The target was the flagellar protein FliS, with this sequence: MTENYIRDYMRLAYQEAVNVQRLFVDAMKSTGVKERLWAHLDAFQRNVNTMNEFMYHTSEVENAAQYVKFLEQAKLFRQLVDEKLKNHSYTKSDRDKIYDAVMALDSAMPLAL

The starting binder was a nanobody, numbered sequentially along its chain: QVQLQESGGGLVQAGGSLRLSCAASGSGLFIDEMGWYRQAPGKEREFVAAIKRSGSTEYADSVKGRFTISRDNAKNTVYLQMNSLKPEDTAVYYCAVEDVFRGGKIYWGQGTQVTVSS

Folding the sequences together gives this model.
């Protein structure tokens, strides 16, 4: 197992968080949007779980502190989205909070450029 | 595909300032990271500065304190404010962007010439 797999699954999870955020904006517009949102949230969680598994099985991880911060923010992101969906809450304030949670994930990622 | 439009280069005296801009356009963009590289004649392309969508920045040691990177997320535009310019800053400056929805592929601009005279 290499650190590259940890970074790859972190990136995939981040992409799914962006997808969730964008669909959350559209959640009130069609009956199929919520189903697609749940699918992306499931994909988000699978990538987070896989990232964490590679973290556990990788002996030398240079960016370990950053990946741990990402995993912590991923837990908070999931909890926030679950809460808003459970309450059928789709206000501008709710969308802004989900966007801020996506930015918290971004802040925890190592720079790619 | 992602289209990049760079501007703001030119000729300036040492100690002067320039501001570079780069606007990204394309369908369904979510630009996560934007940055600047530069290449002087006969040298390899080198990192100058980058900014994440969250606002986090990184700078090459040679430009820290003199250059400031910023972005306007609504316009998908990155800026490089270059102050206290030196002749060794002379290079073609390239915009680089990464779009999340295009597999995280890095797109490069055509470059803009910056020339700093002594």
């Amino acid at each position: 197992m290499t650190e590259n797999y940890i970074r790859d699954y972190m990136r995939l999870a981040y992409q799914e968080a962006v997808n969730v955020q964008r669909l959350f904006v559209d959640a009130m517009k069609s009956t199929g949007v919520k189903e697609r949102l749940w699918a992306h949230l499931d994909a988000f969680q699978r990538n987070v779980n896989t990232m964490n598994e590679f973290m556990y099985h990788t002996s030398e991880v240079e960016n370990a502190a950053q990946y741990v911060k990402f995993l912590e923010q991923a837990k908070l992101f999931r909890q926030l989205v679950d809460e808003k969906l459970k309450n059928h809450s789709y206000t501008k304030s709710d969308r802004d909070k989900i966007y801020d949670a996506v930015m918290a994930l971004d802040s925890a990622m190592p720079l790619a450029l | 595909q992602v289209q990049l439009q760079e501007s703001g280069g030119g000729l300036v005296q040492a100690g002067g300032s320039l501001r570079l801009s780069c606007a990204a356009s394309g369908s369904g963009l979510f630009i996560d990271e934007m940055g600047w590289y530069r290449q002087a004649p006969g040298k390899e392309r080198e990192f100058v500065a980058a900014i994440k969508r969250s606002g986090s920045t990184e700078y090459a040691d040679s430009v820290k304190g003199r250059f400031t990177i910023s972005r306007d997320n609504a316009k998908n535009t990155v800026y490089l404010q270059m102050n206290s310019l030196k002749p060794e800053d002379t290079a073609v400056y390239y915009c680089a962007v990464e779009d999340v929805f295009r597999g995280g592929k890095i797109y490069w601009g055509q470059g803009t010439q910056v020339t700093v005279s002594s």

Every structure and every effect on binding described here was computed rather than measured.

The first round made Arg53Leu and Glu58Gly in the binder's CDR2, where Arg53 had lain against the target's Met103 and Glu58 against its Leu111. Basically, the pair pushed predicted binding upward, and this became the parent sequence. Leu53 kept the Met103 contact, Gly58 hardly reached Leu111, and the binder's Phe47 and Ala96 now met the target's Leu113. Removing charges from beside two greasy side chains may have helped, though neither edit was tested alone.

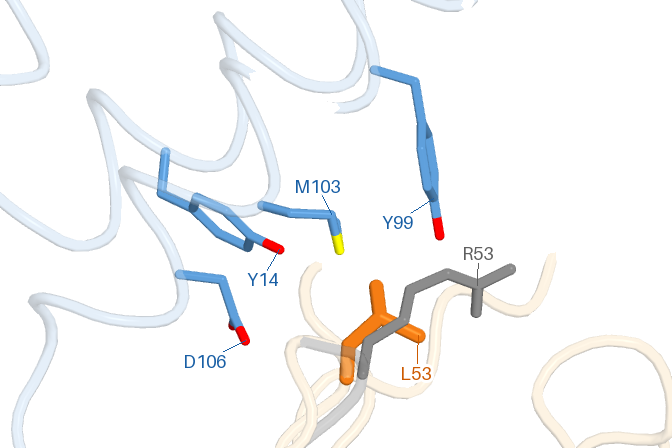
Arg53Leu near the target's Met103, with the old side chain in gray, the new one in orange and target residues in blue. Dashes in these pictures mark polar contacts in a single prediction; only those that persist from model to model count as bonds in the text.

The second round combined Ser54Asp with Ala96Val in CDR3. Ser54 had hydrogen-bonded to the target's Asp106 through both side chain and backbone and touched Ser107, while Ala96 met Leu113. The takeaway was that modelled binding deteriorated. Val96 still reached Leu113, but Asp54 kept only the backbone bond and set its carboxylate beside that of Asp106. Trading a hydrogen bond for repulsion was the likelier cost.

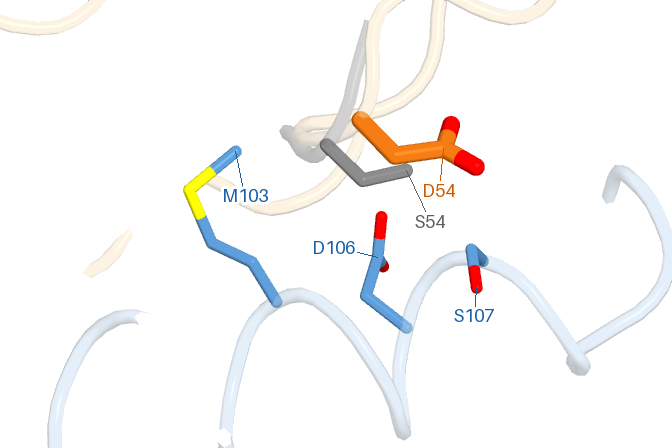
Ser54Asp beside the target's Asp106 and Ser107.

The third round paired Ser54Gly, at that same Asp106 contact, with Val100Asp. In CDR3, Val100 had rested on the target's Tyr14 and Gln15, its backbone hydrogen-bonded to the latter. If these edits were made, the prediction ran, binding would be severely compromised. No reliable pose emerged, so there were no new contacts to read. Losing the serine hydroxyl and pressing a charge against an aromatic ring could each have hurt.

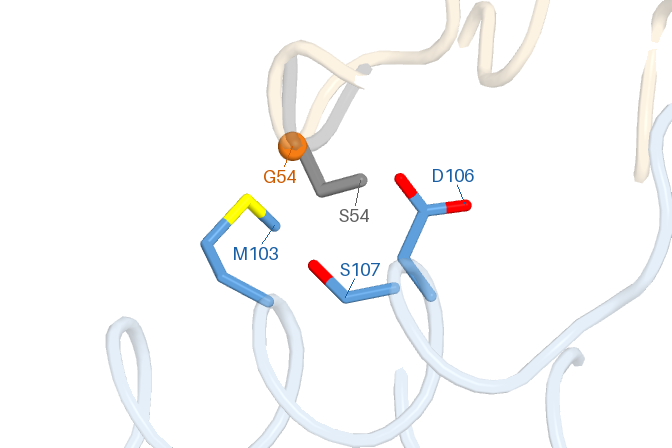
Ser54Gly with the target's Met103, Asp106 and Ser107.

Round four restored arginine beside the target's Met103 with Leu53Arg, and enlarged the residue on Tyr14 and Gln15 with Val100Tyr. Against the parent sequence, this was predicted to be a poorer binder. Arg53 still touched Met103 and Tyr100 added a hydrogen bond to the target's Arg11, but the backbone of the binder's Leu29 lost its bond to Arg22. The new bond evidently did not outweigh whatever the returning charge or the bulky ring cost.

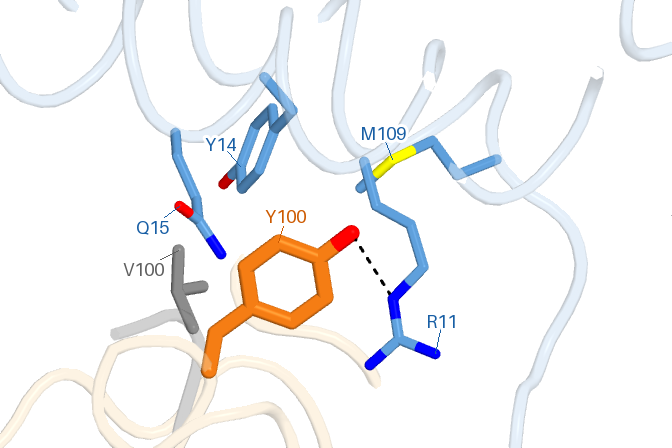
Val100Tyr among the target's Arg11, Tyr14 and Gln15.

Round five tried Val100Tyr again, now with Asp32Asn in CDR1, where Asp32 had sat close to the like charge of the target's Asp106. With both applied, the computed association weakened. Asn32 shed the repulsion but only brushed the target. Tyr100 lay against Arg11, Tyr14 and Met109, while the binder's Leu29 and Phe30 both lost hold of Arg22. Two setbacks sharing Tyr100 cast suspicion on the ring, without isolating it.

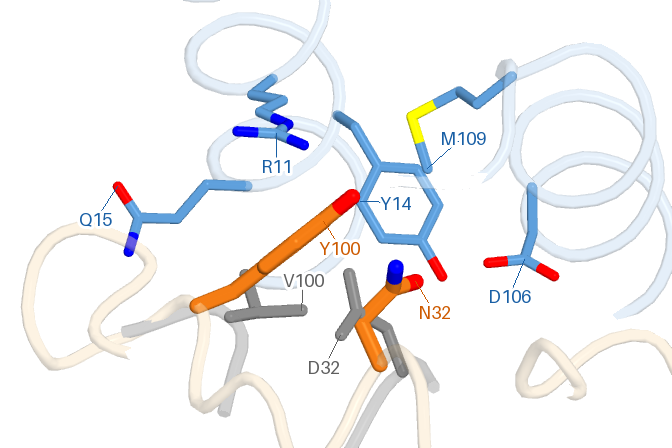
Val100Tyr and Asp32Asn with the target's Arg11, Tyr14, Asp106 and Met109.

Round six made Leu29Asp and Glu33Val in CDR1. Leu29 had offered its backbone to the target's Arg22, and Glu33 had lain along Leu111, Ala112 and Leu113, hydrogen-bonding to the backbone of the last two. Together the edits pushed predicted binding downward. Asp29 formed no salt bridge and scarcely met Arg22, and Val33 retained only Leu113. The binder's Ala50 picked up Leu111, but Ala96 lost Leu113. Valine's side chain cannot hydrogen-bond, which probably loosened the grip on this tail of the target.

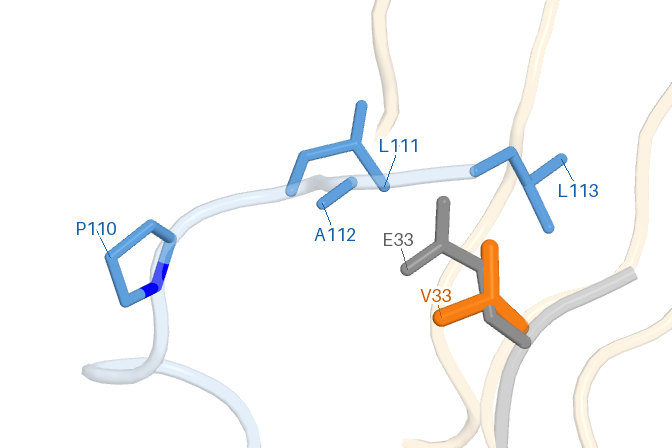
Glu33Val beside the target's Leu111, Ala112 and Leu113.

Round seven trimmed two side chains with Ser54Ala and Val100Ala, the first from the target's Asp106 and Ser107, the second from Tyr14 and Gln15. Here the upshot was a decline in modelled binding. Ala54 touched Met103 and Ser107 but bonded to Asp106 only through its backbone, and Ala100 kept just Tyr14. The binder's Phe101 also lost Gln15, and Leu29 and Phe30 lost Arg22. Both alanines seemed too small to do their predecessors' work.

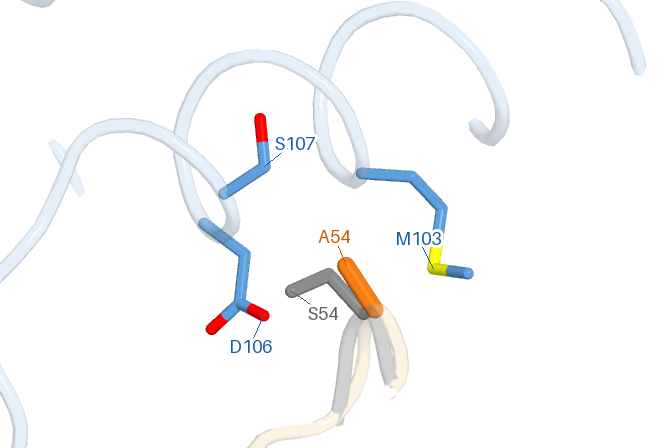
Ser54Ala with the target's Met103, Asp106 and Ser107.

Round eight joined Glu33Ala, at the residue holding the target's tail, to Val100Tyr, over Tyr14 and Gln15. A binder carrying both would probably be badly impaired, according to the calculation, which found no trustworthy pose. The earlier Tyr100 variants had suffered less, so losing the Glu33 hydrogen bonds plausibly added to the damage.

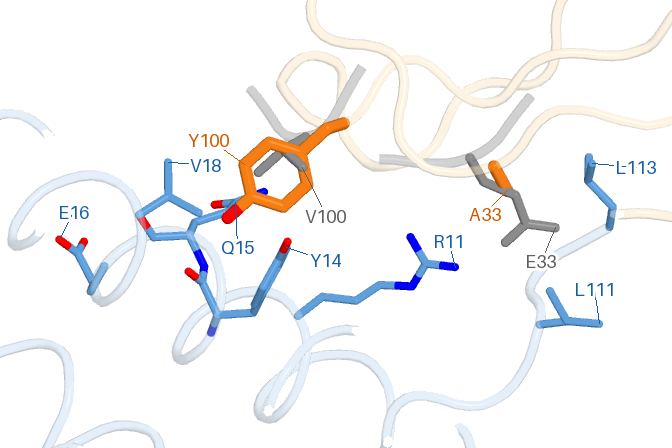
Val100Tyr and Glu33Ala with the target's Tyr14, Gln15, Leu111 and Leu113.

Round nine lengthened two side chains by a carbon each: Asp32Glu, near the target's Asp106, and Val100Leu, on Tyr14 and Gln15. Set against the parent sequence, this was predicted to be a better binder, and it took over as parent. Glu32 remained near the like charge but now pressed against Asp106 and Met109, while Leu100 preserved the valine's contacts. Extra reach may have made a snugger fit, though the credit could not be divided. Leu29 and Phe30 of the binder lost Arg22 here too, so that loss alone hardly explained the earlier setbacks.

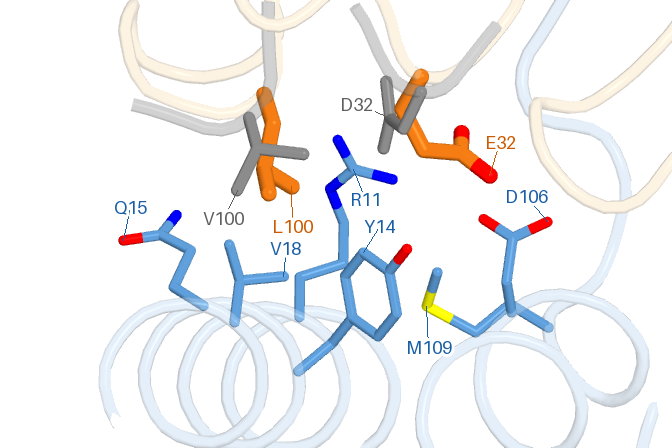
Asp32Glu and Val100Leu with the target's Tyr14, Gln15, Asp106 and Met109.

Round ten made Phe30Trp in CDR1 and Ser56Val in CDR2. Phe30 had been touching only the target's Val18, and Ser56 had hydrogen-bonded to Ser107. With these edits in place, the modelled interaction strengthened, and both were carried forward. Trp30 spread across Tyr14, Val18, Tyr99, Val102 and Met103 and hydrogen-bonded to Tyr14. Val56 simply leaned on Ser107, the binder's Leu29 regained Arg22, and Leu100 reached Val18. The indole, bridging two helical stretches over a largely hydrophobic surface, looked like the main contributor, although it was not tested alone.

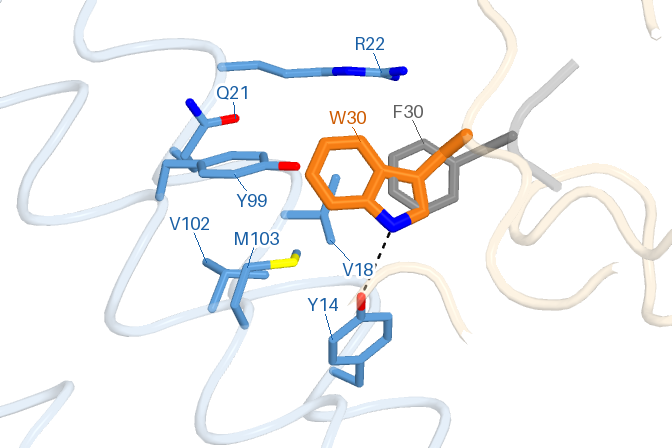
Phe30Trp among the target's Tyr14, Val18, Tyr99, Val102 and Met103.

Round eleven brought Leu29Pro, at the backbone bond to the target's Arg22, and Lys52Arg in CDR2. Lys52 had formed a salt bridge with Asp106, bonded to the backbone of Asp106 and Met109, and touched Leu111. Basically, predicted binding went nowhere, and the parent sequence stayed. Pro29 barely reached Arg22, and Arg52 kept the salt bridge but lost the bond to Met109. The binder's Glu32 left Asp106 and Tyr14 to pair with Arg11, so gains and losses may have cancelled.

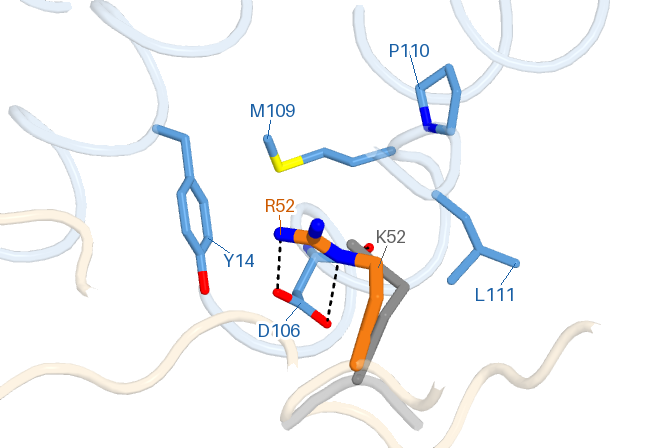
Lys52Arg beside the target's Asp106, Met109 and Leu111.

Round twelve introduced Glu32Tyr and Leu100Tyr. Glu32 had touched the target's Tyr14, Asp106 and Met109, and Leu100 had covered Tyr14, Gln15 and Val18. The verdict was that computed binding deteriorated sharply. Tyr32 found a hydrogen bond to the backbone of Pro110, but Tyr100 held only Tyr14, and the binder's Lys52 and Phe101 lost their packing on Met109 and Asn19, respectively. Two large rings around Tyr14 probably crowded the site.

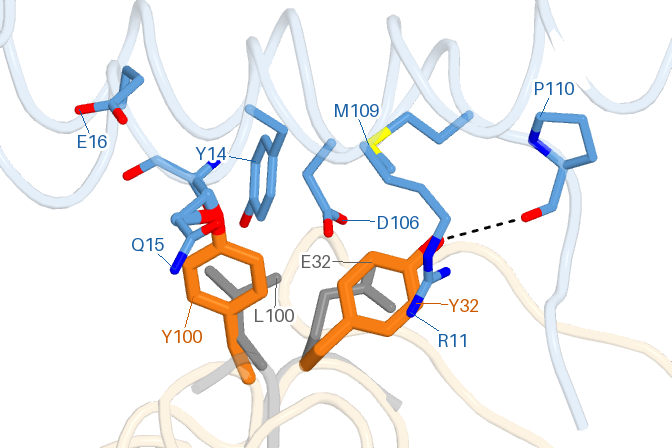
Leu100Tyr and Glu32Tyr with the target's Tyr14, Gln15, Met109 and Pro110.

Round thirteen changed neighbours with Leu53Asp and Ser54Pro. Both old residues had touched the target's Met103, and Ser54 also made its bonds to Asp106. Were both edits made, binding would be expected to suffer greatly, and no dependable pose was found. Proline has neither a hydroxyl nor a backbone NH to offer Asp106, and aspartate would bring a charge to the methionine, so either could have been responsible.

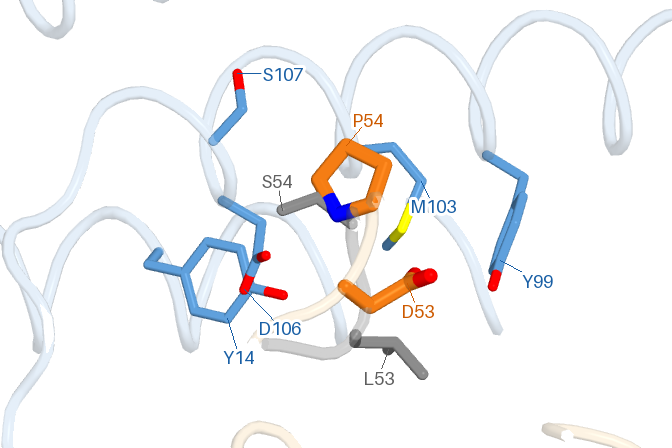
Leu53Asp and Ser54Pro near the target's Met103 and Asp106, with the variant laid onto the earlier design's pose.

Round fourteen made Leu29Gly, at the backbone contact with the target's Arg22, and Gly58Pro, where the glycine had only grazed Leu111. Relative to the parent sequence, the prediction was for a far poorer binder. Gly29 kept the bond, Pro58 met Leu111 and the binder's Glu98 gained Ala112, but Phe47 and Ala50 lost Leu113 and Lys52 no longer packed against Met109. Proline may have disturbed the seating of the target's tail, though the contacts did not fully explain so large a drop.

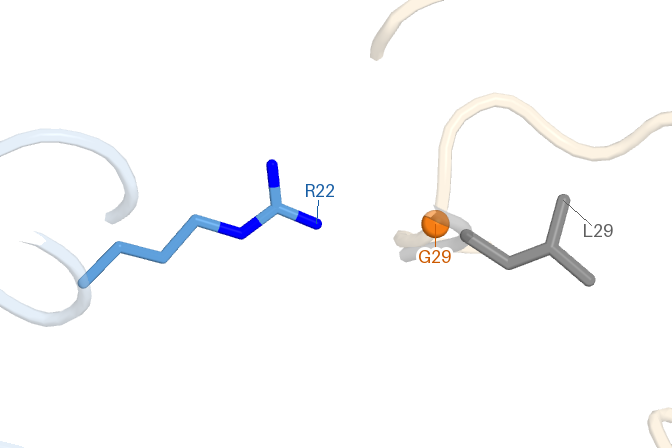
Leu29Gly beside the target's Arg22.

Round fifteen replaced two glutamates through Glu33Phe and Glu98Tyr. Glu33 had held the target's tail, and Glu98, in CDR3, had formed a salt bridge with Arg11. On applying them, the predicted grip weakened. Phe33 only skimmed Ala112, and Tyr98 made a hydrogen bond to Arg11 in place of the ion pair. Even beside two target leucines, a hydrophobic ring seemed a poor substitute for a carboxylate that could bind backbone.

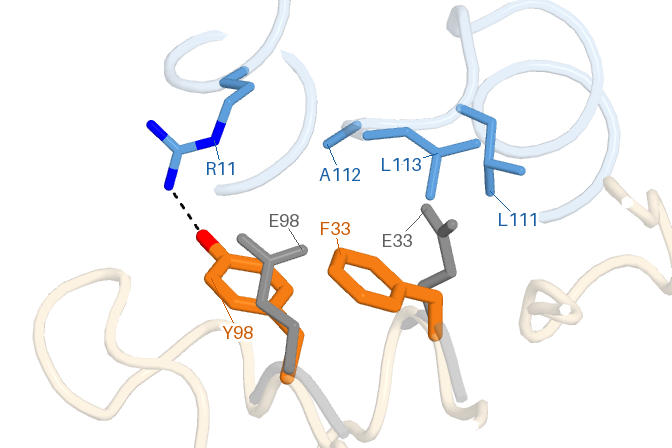
Glu33Phe and Glu98Tyr with the target's Arg11, Leu111, Ala112 and Leu113.

Round sixteen made Trp30Val, in the hydrophobic patch around the target's Tyr14 and Val18, and Val56Phe, at the contact with Ser107. In short, modelled binding fell steeply. Val30 left the patch and barely met Arg22, while Phe56 turned to Leu111. The binder's Leu29 lost its bond to Arg22, and Lys52 its bond to the Asp106 backbone. Vacating the tryptophan's site was the most plausible cause, with the phenylalanine perhaps contributing.

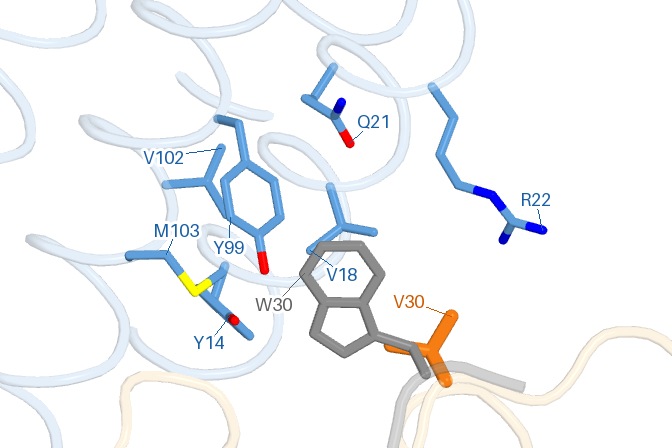
Trp30Val with the target's Tyr14, Val18, Arg22, Tyr99 and Met103.

Round seventeen combined Glu33Lys, reversing the charge at the target's tail, with Phe101Leu in CDR3, where the ring had spanned the target's Gln15, Val18, Asn19 and Arg22. The takeaway was a large loss of predicted binding. Lys33 gave up the tail and sat near the like charge of Arg11, Leu101 kept only Arg22, and the binder's Phe47 lost Leu113. Repulsion and a smaller contact surface probably compounded each other.

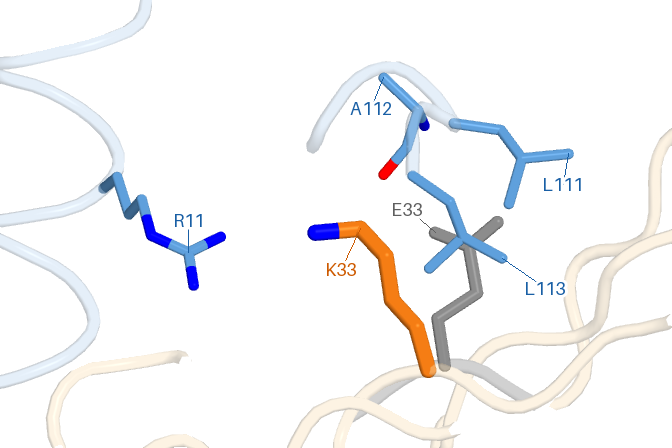
Glu33Lys with the target's Arg11, Leu111, Ala112 and Leu113.

The best design overall came from round ten and carried Phe30Trp, Asp32Glu, Arg53Leu, Ser56Val, Glu58Gly and Val100Leu. It had a confidently modelled interface and was predicted to bind far better than the starting nanobody.

Its sequence was: QVQLQESGGGLVQAGGSLRLSCAASGSGLWIEEMGWYRQAPGKEREFVAAIKLSGVTGYADSVKGRFTISRDNAKNTVYLQMNSLKPEDTAVYYCAVEDLFRGGKIYWGQGTQVTVSS

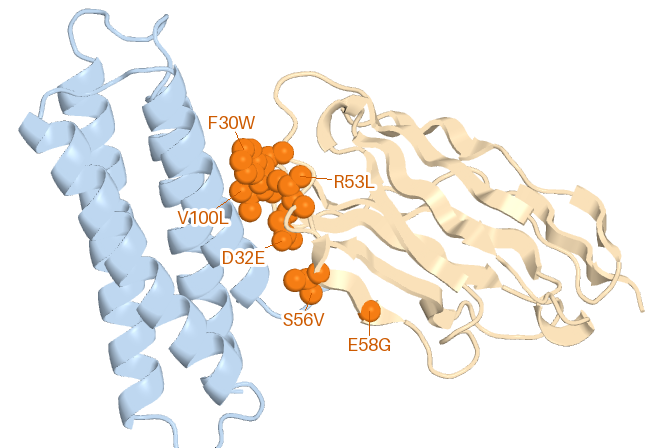
The final complex, with the target in pale blue, the binder in pale orange and the side chains that differ from the start as orange spheres.

With the caution that edits always came in pairs, the predictions favored a binder that covered the target's helices with well-fitted hydrophobic side chains. That meant tryptophan at binder position 30 for the patch formed by the target's Tyr14, Val18, Tyr99, Val102 and Met103, leucine at 53 against Met103, and leucine at 100 with phenylalanine at 101 along the helix bearing Gln15 and Val18.

They also favored precise polar partners: the binder's Glu33 for the backbone of the target's Ala112 and Leu113, Glu98 for Arg11, and Ser54 with a positive residue at 52 for Asp106. Glutamate at 32 was acceptable despite the nearby like charge. Glycine at 58 and valine at 56 accompanied predicted gains, and the binder's Tyr37, Phe47, Ala50, Ala96 and Ile106 cradled the target's Leu113. The changes to avoid, on this computed evidence, were replacing Glu33 or Ser54, shrinking Trp30 or Phe101, putting tyrosine, alanine or aspartate at 100, and placing a charge at 53 or proline at 58.